# Redesigning a minibinder, variant by variant

The target is a DUF11 domain-containing protein from Flavobacteriaceae.

Target sequence: MKRITLVMLVCLATLCSYGQQSLELKIKKSSDLPITAQEHLYLIEITNISNSPKDFTIVTSDQVCNGIAQNKQIHLKRQVLNSQKTQTIESGTVGANSSLDFFVKISRDATTPLGKWNCTEVKVLSGNNNNISNSLIIKSLVPDPQNFN

Starting binder: EELKEDERLIITDSKGKTFKITFKLEDGRSFFKIEIKGAILFFNSENNILAVYVNGDLVKKAKITKKEVELKVELQ

Here is the predicted structure of the unmutated complex.
């Protein structure tokens, strides 16, 4: 009885840990603009795989681009927009077993140094600031136009 | 001859290892970003320019004019 009970408890704990993320993020559509455009929009889908509504806060941050020298990396501007592109948003609610879309806009000024890279992490947090999603990485090149003509 | 829908690009590194890449224009896109084995390739089908980046550096720029093209690129 004790051995069977211990094994059952360990198995349950493992299963709970394996499935704790409630929200899944994916890039539904990447930018299809020319690489030389100063703004790029990425359509992100949040899917709630749980049976209850979830509140979330969208967080974007710079992340180191793995394998790229630090002096070749820069900050790019970010803005999170609703799916209609009419408002900046920071948070939302997604219903049980439902999906919701938002945009991440990556942008730069015309004077931004060329030949540089940015990696942007996108994730969502719960109302308690706990991670409740996977992370997405958006890797962007600020092109030298001469390399694309 | 220009590269067309469903054409192939063959990349051979300096040690003779080959990588095959197929382009598909399923939705009429003219610009593609492809990541493979530590390289990022940007292809513009409107002017057939391929740019290959390894570790953030441009290592190859080529105009693609054949159905099947072999490029030599040093990969890490």
């Amino acid at each position: 009885m004790k051995r069977i009970t211990l094994v059952m408890l360990v198995c349950l704990a493992t299963l709970c840990s394996y499935g704790q993320q409630s929200l899944e993020l994916k890039i539904k559509k990447s930018s299809d603009l020319p690489i030389t455009a100063q703004e790029h929009l990425y359509l992100i889908e949040i899917t709630n795989i749980s049976n209850s509504p979830k509140d979330f806060t969208i967080v974007t941050s710079d992340q180191v681009c793995n394998g790229i020298a630090q002096n070749k990396q820069i900050h790019l501007k970010r803005q999170v927009l609703n799916s209609q592109k009419t408002q900046t948003i920071e948070s939302g609610t997604v219903g049980a077993n439902s999906s919701l879309d938002f945009f991440v806009k990556i942008s730069r000024d015309a004077t931004t140094p060329l030949g540089k890279w940015n990696c942007t992490e996108v994730k969502v947090l719960s109302g308690n600031n706990n991670n409740i999603s996977n992370s997405l990485i958006i890797k962007s090149l600020v092109p030298d136009p001469q390399n694309f003509n | 001859e220009e590269l067309k829908e469903d054409e192939r690009l063959i990349i051979t590194d300096s040690k003779g290892k080959t990588f095959k890449i197929t382009f598909k224009l399923e939705d009429g896109r003219s610009f593609f970003k492809i990541e493979i084995k530590g390289a990022i390739l940007f292809f513009n089908s409107e002017n057939n320019i391929l740019a290959v980046y390894v570790n953030g550096d441009l290592v190859k720029k080529a105009k693609i004019t054949k159905k099947e093209v072999e490029l030599k690129v040093e990969l890490q």

All structures and binding effects here are computed, so read them as predictions rather than measurements.

## 1. Y53H and K61F

The starting binder is our first parent sequence. Its Y53 rests against target W117, L141 and F148, while its K61 touches target N147 and hydrogen-bonds to the backbone of Q146 and N149. Do Y53H and K61F weaken or strengthen predicted binding?

Prediction: They weaken it sharply.

No reliable binding arrangement emerges. Histidine offers less hydrophobic surface and phenylalanine cannot make lysine's hydrogen bonds, so either could be responsible.

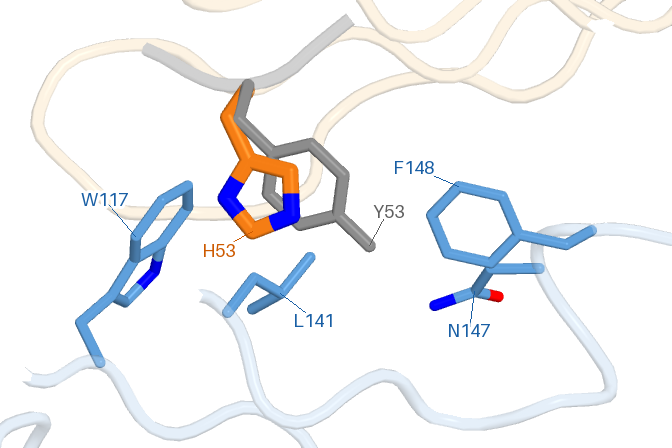
Y53H beside target W117, L141 and F148, with the old side chain gray, the new one orange and target residues blue. Here and below, any dashes link polar atoms that lie close in one sampled model; the description keeps to bonds found in a majority of the models.

## 2. F42E and A51Y

Binder F42 sits among target I35, W117, L141 and F148, and binder A51 also meets F148. Do F42E and A51Y leave predicted affinity intact?

Prediction: No, it drops steeply.

The variant cannot be placed with confidence. One mutation brings charge to a hydrophobic patch, and the other may crowd target F148.

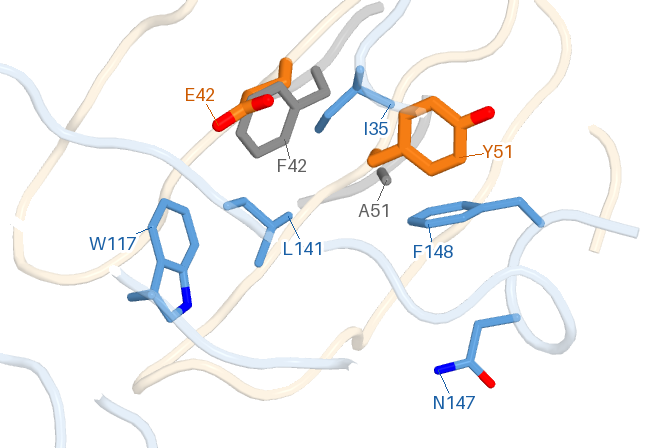
F42E and A51Y with target I35, W117, L141 and F148.

## 3. T12F, F42E and N44V

Binder F42 lies on that hydrophobic patch, while T12 and N44 make no lasting target contact. How does predicted affinity change with T12F, F42E and N44V?

Prediction: It rises, and this variant becomes the parent sequence.

The binder shifts. Its E42 lies against target W117 and forms a salt bridge with target K139, which loses its bonds to binder K33 and E35. Binder V44 reaches target F148, and binder R29 hydrogen-bonds to the target backbone at D32 and L33. Binder F12 finds no steady partner. Valine may restore hydrophobic cover while glutamate pairs with the lysine, but no mutation can be credited alone.

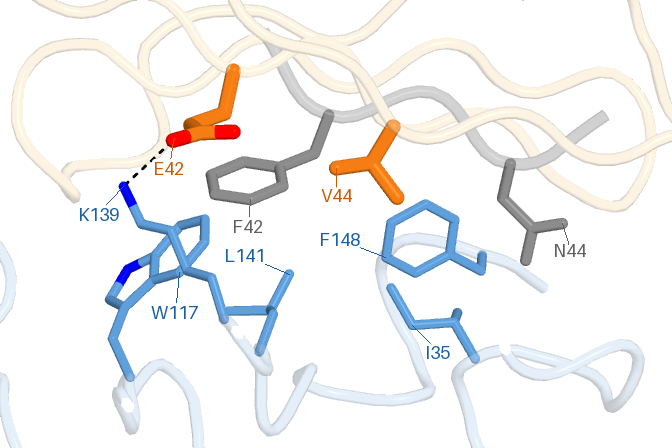
F42E and N44V with target W117, K139 and F148.

## 4. F12T, G28L and V44N

Binder V44 touches target F148, whereas binder F12 and G28 have no consistent contacts. Are F12T, G28L and V44N expected to weaken or strengthen binding?

Prediction: They weaken it greatly.

No dependable pose remains. Two mutations restore starting residues, suggesting that binder E42 needs their replacements, most plausibly V44. Losing a flexible loop glycine could also matter.

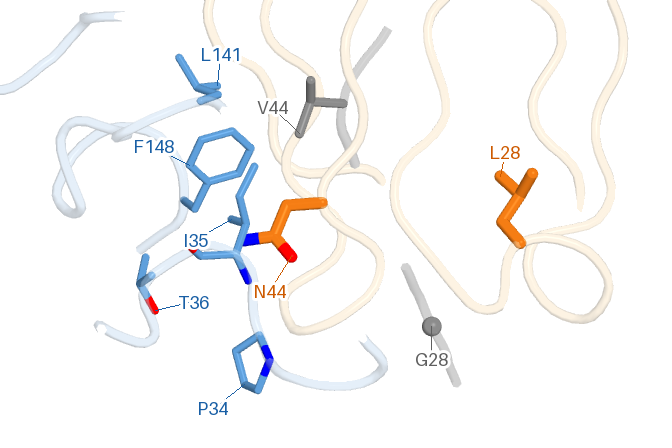
V44N and G28L with target P34, I35, L141 and F148.

## 5. R29V, I40V and E42I

Binder R29 engages the target loop from D32 to P34, binder I40 touches target N66, and binder E42 pairs with target K139. Does modelled affinity survive R29V, I40V and E42I intact?

Prediction: No, it drops.

Binder V29 and V40 meet target I35 and G67, respectively. Binder I42 still touches target W117 and K139, but cannot form a salt bridge. The nonpolar contacts apparently fail to repay the lost polar ones.

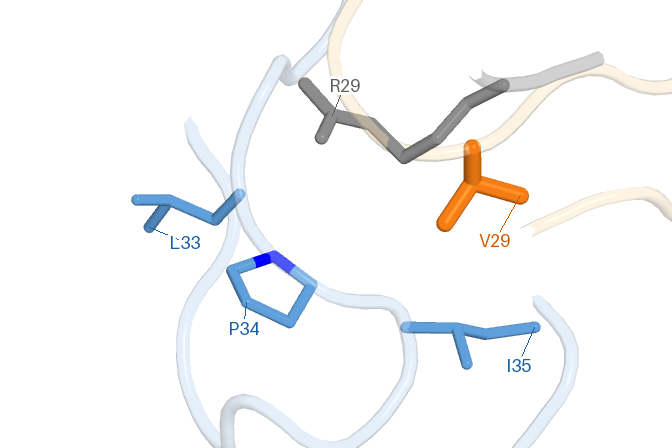
R29V beside target L33, P34 and I35.

## 6. E46M and G56I

Binder E46 lies against target P34 and I35, hydrogen-bonding to the latter's backbone. The backbone of binder G56 bonds to target W117. What happens to predicted affinity with E46M and G56I?

Prediction: It falls sharply.

The binder's placement becomes uncertain. Glycine allows loop shapes that branched isoleucine resists, so the bond to target W117 may suffer. Methionine also gives up glutamate's hydrogen bond.

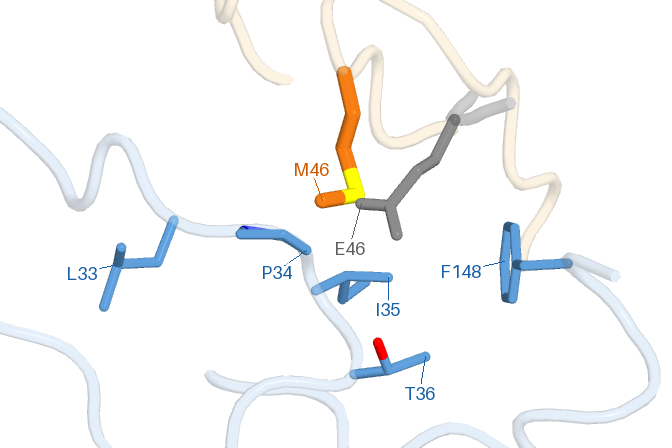
E46M beside target P34, I35 and F148.

## 7. R29E, E42N and D57E

Binder R29 bonds to the target backbone, while binder E42 and D57 form salt bridges with target K139 and K72, respectively. Do R29E, E42N and D57E weaken or strengthen computed binding?

Prediction: They weaken it.

Binder E29 now hydrogen-bonds to target H40 and Y42, and binder E57 keeps its salt bridge. Binder N42 touches target W117 and hydrogen-bonds to K139. Losing that charge pair, or arginine's backbone bonds, may outweigh the gains.

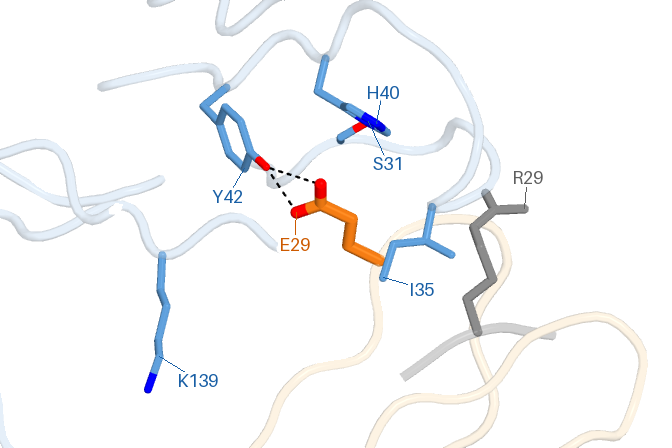
R29E with target I35, H40 and Y42.

## 8. Y53K and L58M

Binder Y53 covers target W117 and L141, and binder L58 touches target N147. Do Y53K and L58M preserve predicted affinity?

Prediction: No, it drops a long way.

No convincing complex forms in the model. Leucine to methionine is a mild exchange, so the likelier cause is replacing an aromatic ring with a charge beside hydrophobic residues.

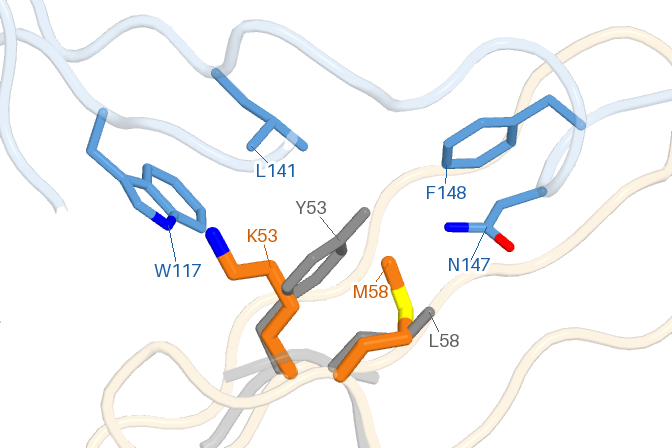
Y53K and L58M with target W117, L141, N147 and F148.

## 9. E42P, V44N and L58F

Binder E42 contacts target W117 and K139, while binder V44 and L58 meet target F148 and N147, respectively. How does predicted affinity respond to E42P, V44N and L58F?

Prediction: It falls.

The binder moves, and neither P42 nor N44 holds a target contact. Binder F58 stays against target N147. The lost contacts probably matter, and proline may also disturb its strand because it lacks a backbone hydrogen-bond donor.

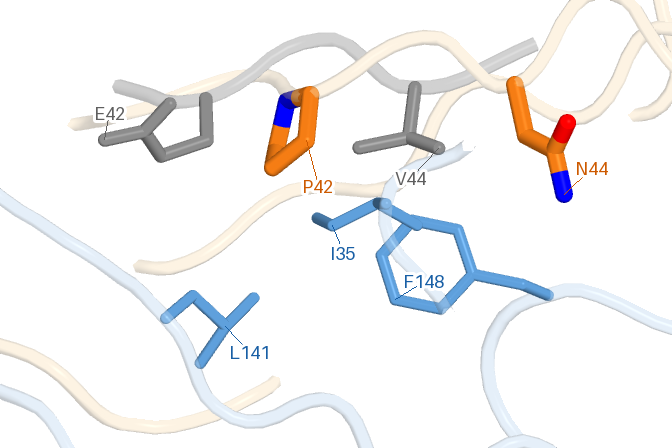
E42P and V44N with target I35, L141 and F148.

## 10. Y53D, N55D and D57N

Binder Y53 leans on target W117 and L141, binder N55 grazes target G67 and I68, and binder D57 pairs with target K72. Should we expect Y53D, N55D and D57N to weaken or strengthen binding?

Prediction: They weaken it severely.

The pose is unresolved. Aspartate seems a poor substitute for a ring on a hydrophobic surface, and neutral asparagine cannot keep the salt bridge.

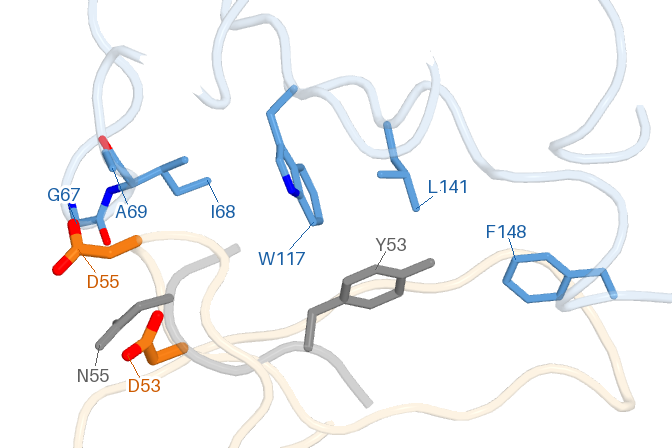
N55D and Y53D with target G67, I68, W117 and L141.

## 11. R29F, A51S and D57G

Binder R29 bonds to target D32 and L33, while binder A51 and D57 meet target F148 and K72, respectively. Do R29F, A51S and D57G leave computed affinity intact?

Prediction: No, it plunges.

There is no trustworthy pose to inspect. Removing polar anchors at two separate sites could explain this, though serine also adds polarity beside target F148.

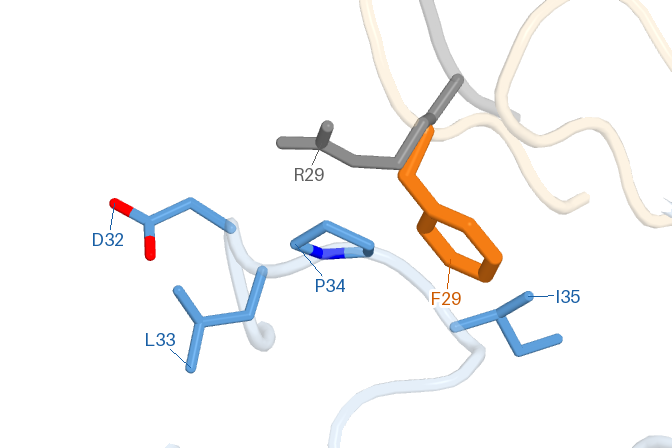
R29F beside target D32, L33, P34 and I35.

## 12. A51F and N55L

Binder A51 sits against target F148, and binder N55 only brushes target G67 and I68. What do A51F and N55L do to predicted affinity?

Prediction: It falls steeply.

The model cannot settle on a placement. As with A51Y, a large ring may not fit where a methyl group already reaches the target, although N55L could contribute.

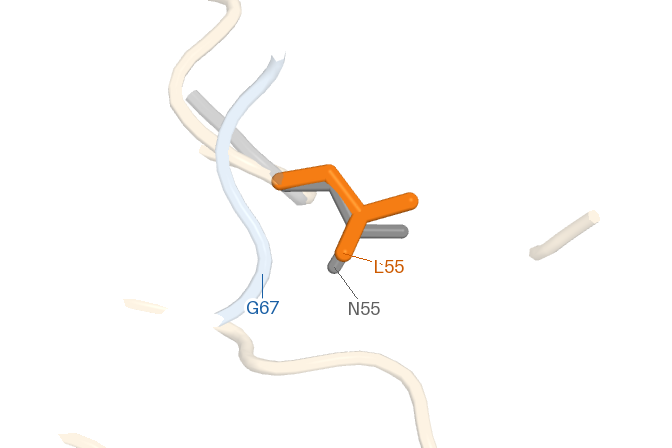
N55L beside target G67.

## 13. E46A and L58F

Binder E46 touches target P34 and I35 and bonds to the I35 backbone. Binder L58 contacts target N147. Do E46A and L58F weaken or strengthen modelled binding?

Prediction: They strengthen it, making this variant the parent sequence.

Binder A46 nestles against target I35 and F148, and binder F58 keeps the N147 contact. Elsewhere, binder D27 gains a salt bridge with target K29 and binder V44 reaches target L141, though binder R29 loses its bond to target D32. Alanine may suit its hydrophobic neighbours better than glutamate, but neither mutation is tested alone.

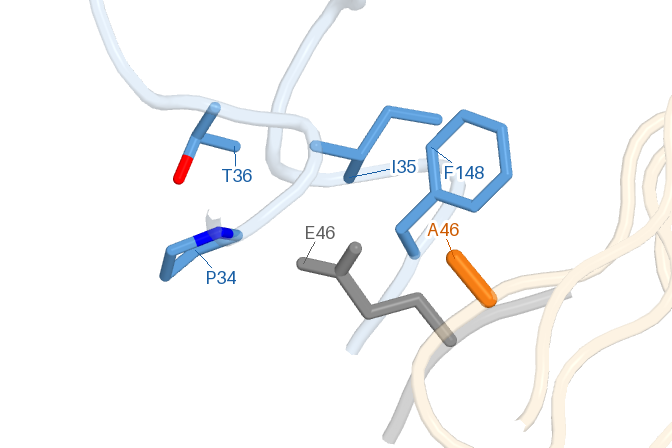
E46A with target P34, I35 and F148.

## 14. Y53F and K61H

Binder Y53 contacts target W117 and L141, and binder K61 hydrogen-bonds to target Q146 and N149. Is predicted affinity intact after Y53F and K61H?

Prediction: No, it drops.

Binder F53 retains tyrosine's contacts and adds target F148, while binder H61 bonds to the target backbone at N147 and N149. Binder D27 loses its salt bridge, and binder N47 its bond to target F148. Histidine's shorter reach may be responsible, or the missing tyrosine hydroxyl.

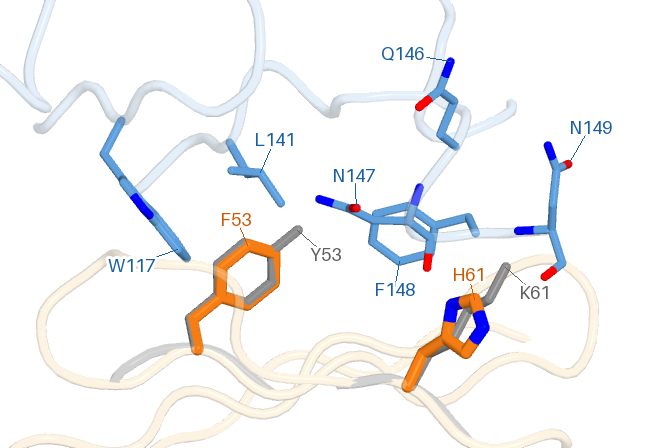
K61H and Y53F with target W117, Q146, N147, F148 and N149.

## 15. E42V, N47R and I49D

Binder E42 pairs with target K139, binder N47 bonds to the backbone of target F148, and binder I49 lies against target F148 and N149. Where do E42V, N47R and I49D take predicted affinity?

Prediction: It falls far below that of the parent sequence.

Binder V42 keeps only target W117, binder R47 has no stable contact, and binder D49 scarcely reaches target F148. Losing a salt bridge, a hydrogen bond and hydrophobic packing together probably explains the decline.

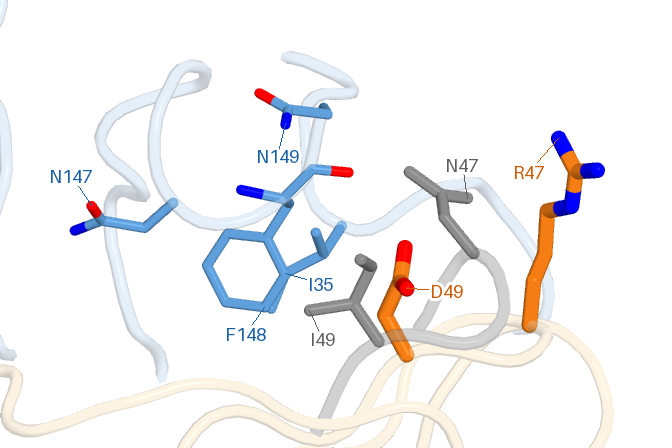
I49D and N47R with target I35, F148 and N149.

## 16. A51H and Y53L

Binder A51 meets target F148, and binder Y53 rests on target W117 and L141. Do A51H and Y53L weaken or strengthen predicted binding?

Prediction: They weaken it greatly.

No reliable complex emerges. Histidine may crowd alanine's space, while leucine lacks tyrosine's broad aromatic face.

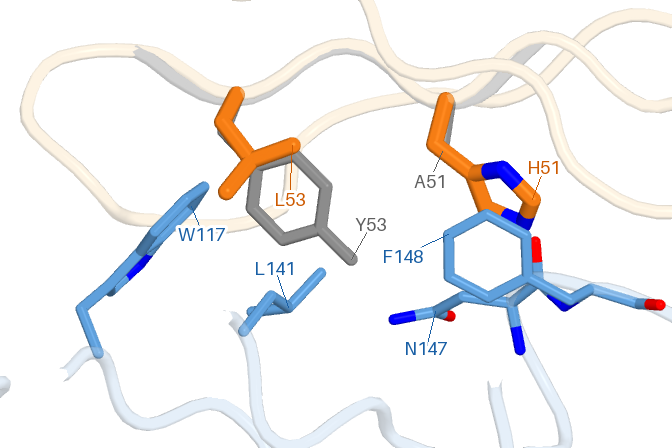
Y53L and A51H with target W117, L141 and F148.

## What this target wants from a binder

The best design is variant 13, which carries T12F, F42E, N44V, E46A and L58F. It is predicted to bind far better than the starting binder, with a confidently modelled interface.

Final sequence: EELKEDERLIIFDSKGKTFKITFKLEDGRSFFKIEIKGAILEFVSANNILAVYVNGDFVKKAKITKKEVELKVELQ

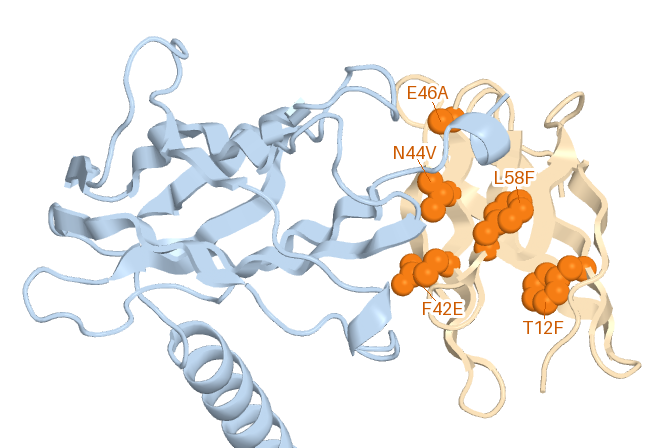
The final complex, with the target pale blue, the binder pale orange and side chains that differ from the start as orange spheres.

The predictions favor hydrophobic cover for target I35, W117, L141 and F148. On the binder, that means an aromatic residue at 53, preferably tyrosine, aliphatic side chains at 44 and 49, and small alanines at 46 and 51.

Around this patch, they favor acidic binder residues at 27, 42 and 57, facing target K29, K139 and K72, respectively. Binder R29, N47 and K61 supply hydrogen bonds to the target backbone, and the backbone of binder G56 bonds to target W117. Either leucine or phenylalanine at binder position 58 reaches target N147.

Because the mutations come in groups, each preference is an inference. With that caution, the predictions argue against bulk at binder positions 51 and 56, nonaromatic or strongly polar replacements at 53, polar residues at 44 and 49, and giving up the salt bridges and backbone hydrogen bonds around the patch.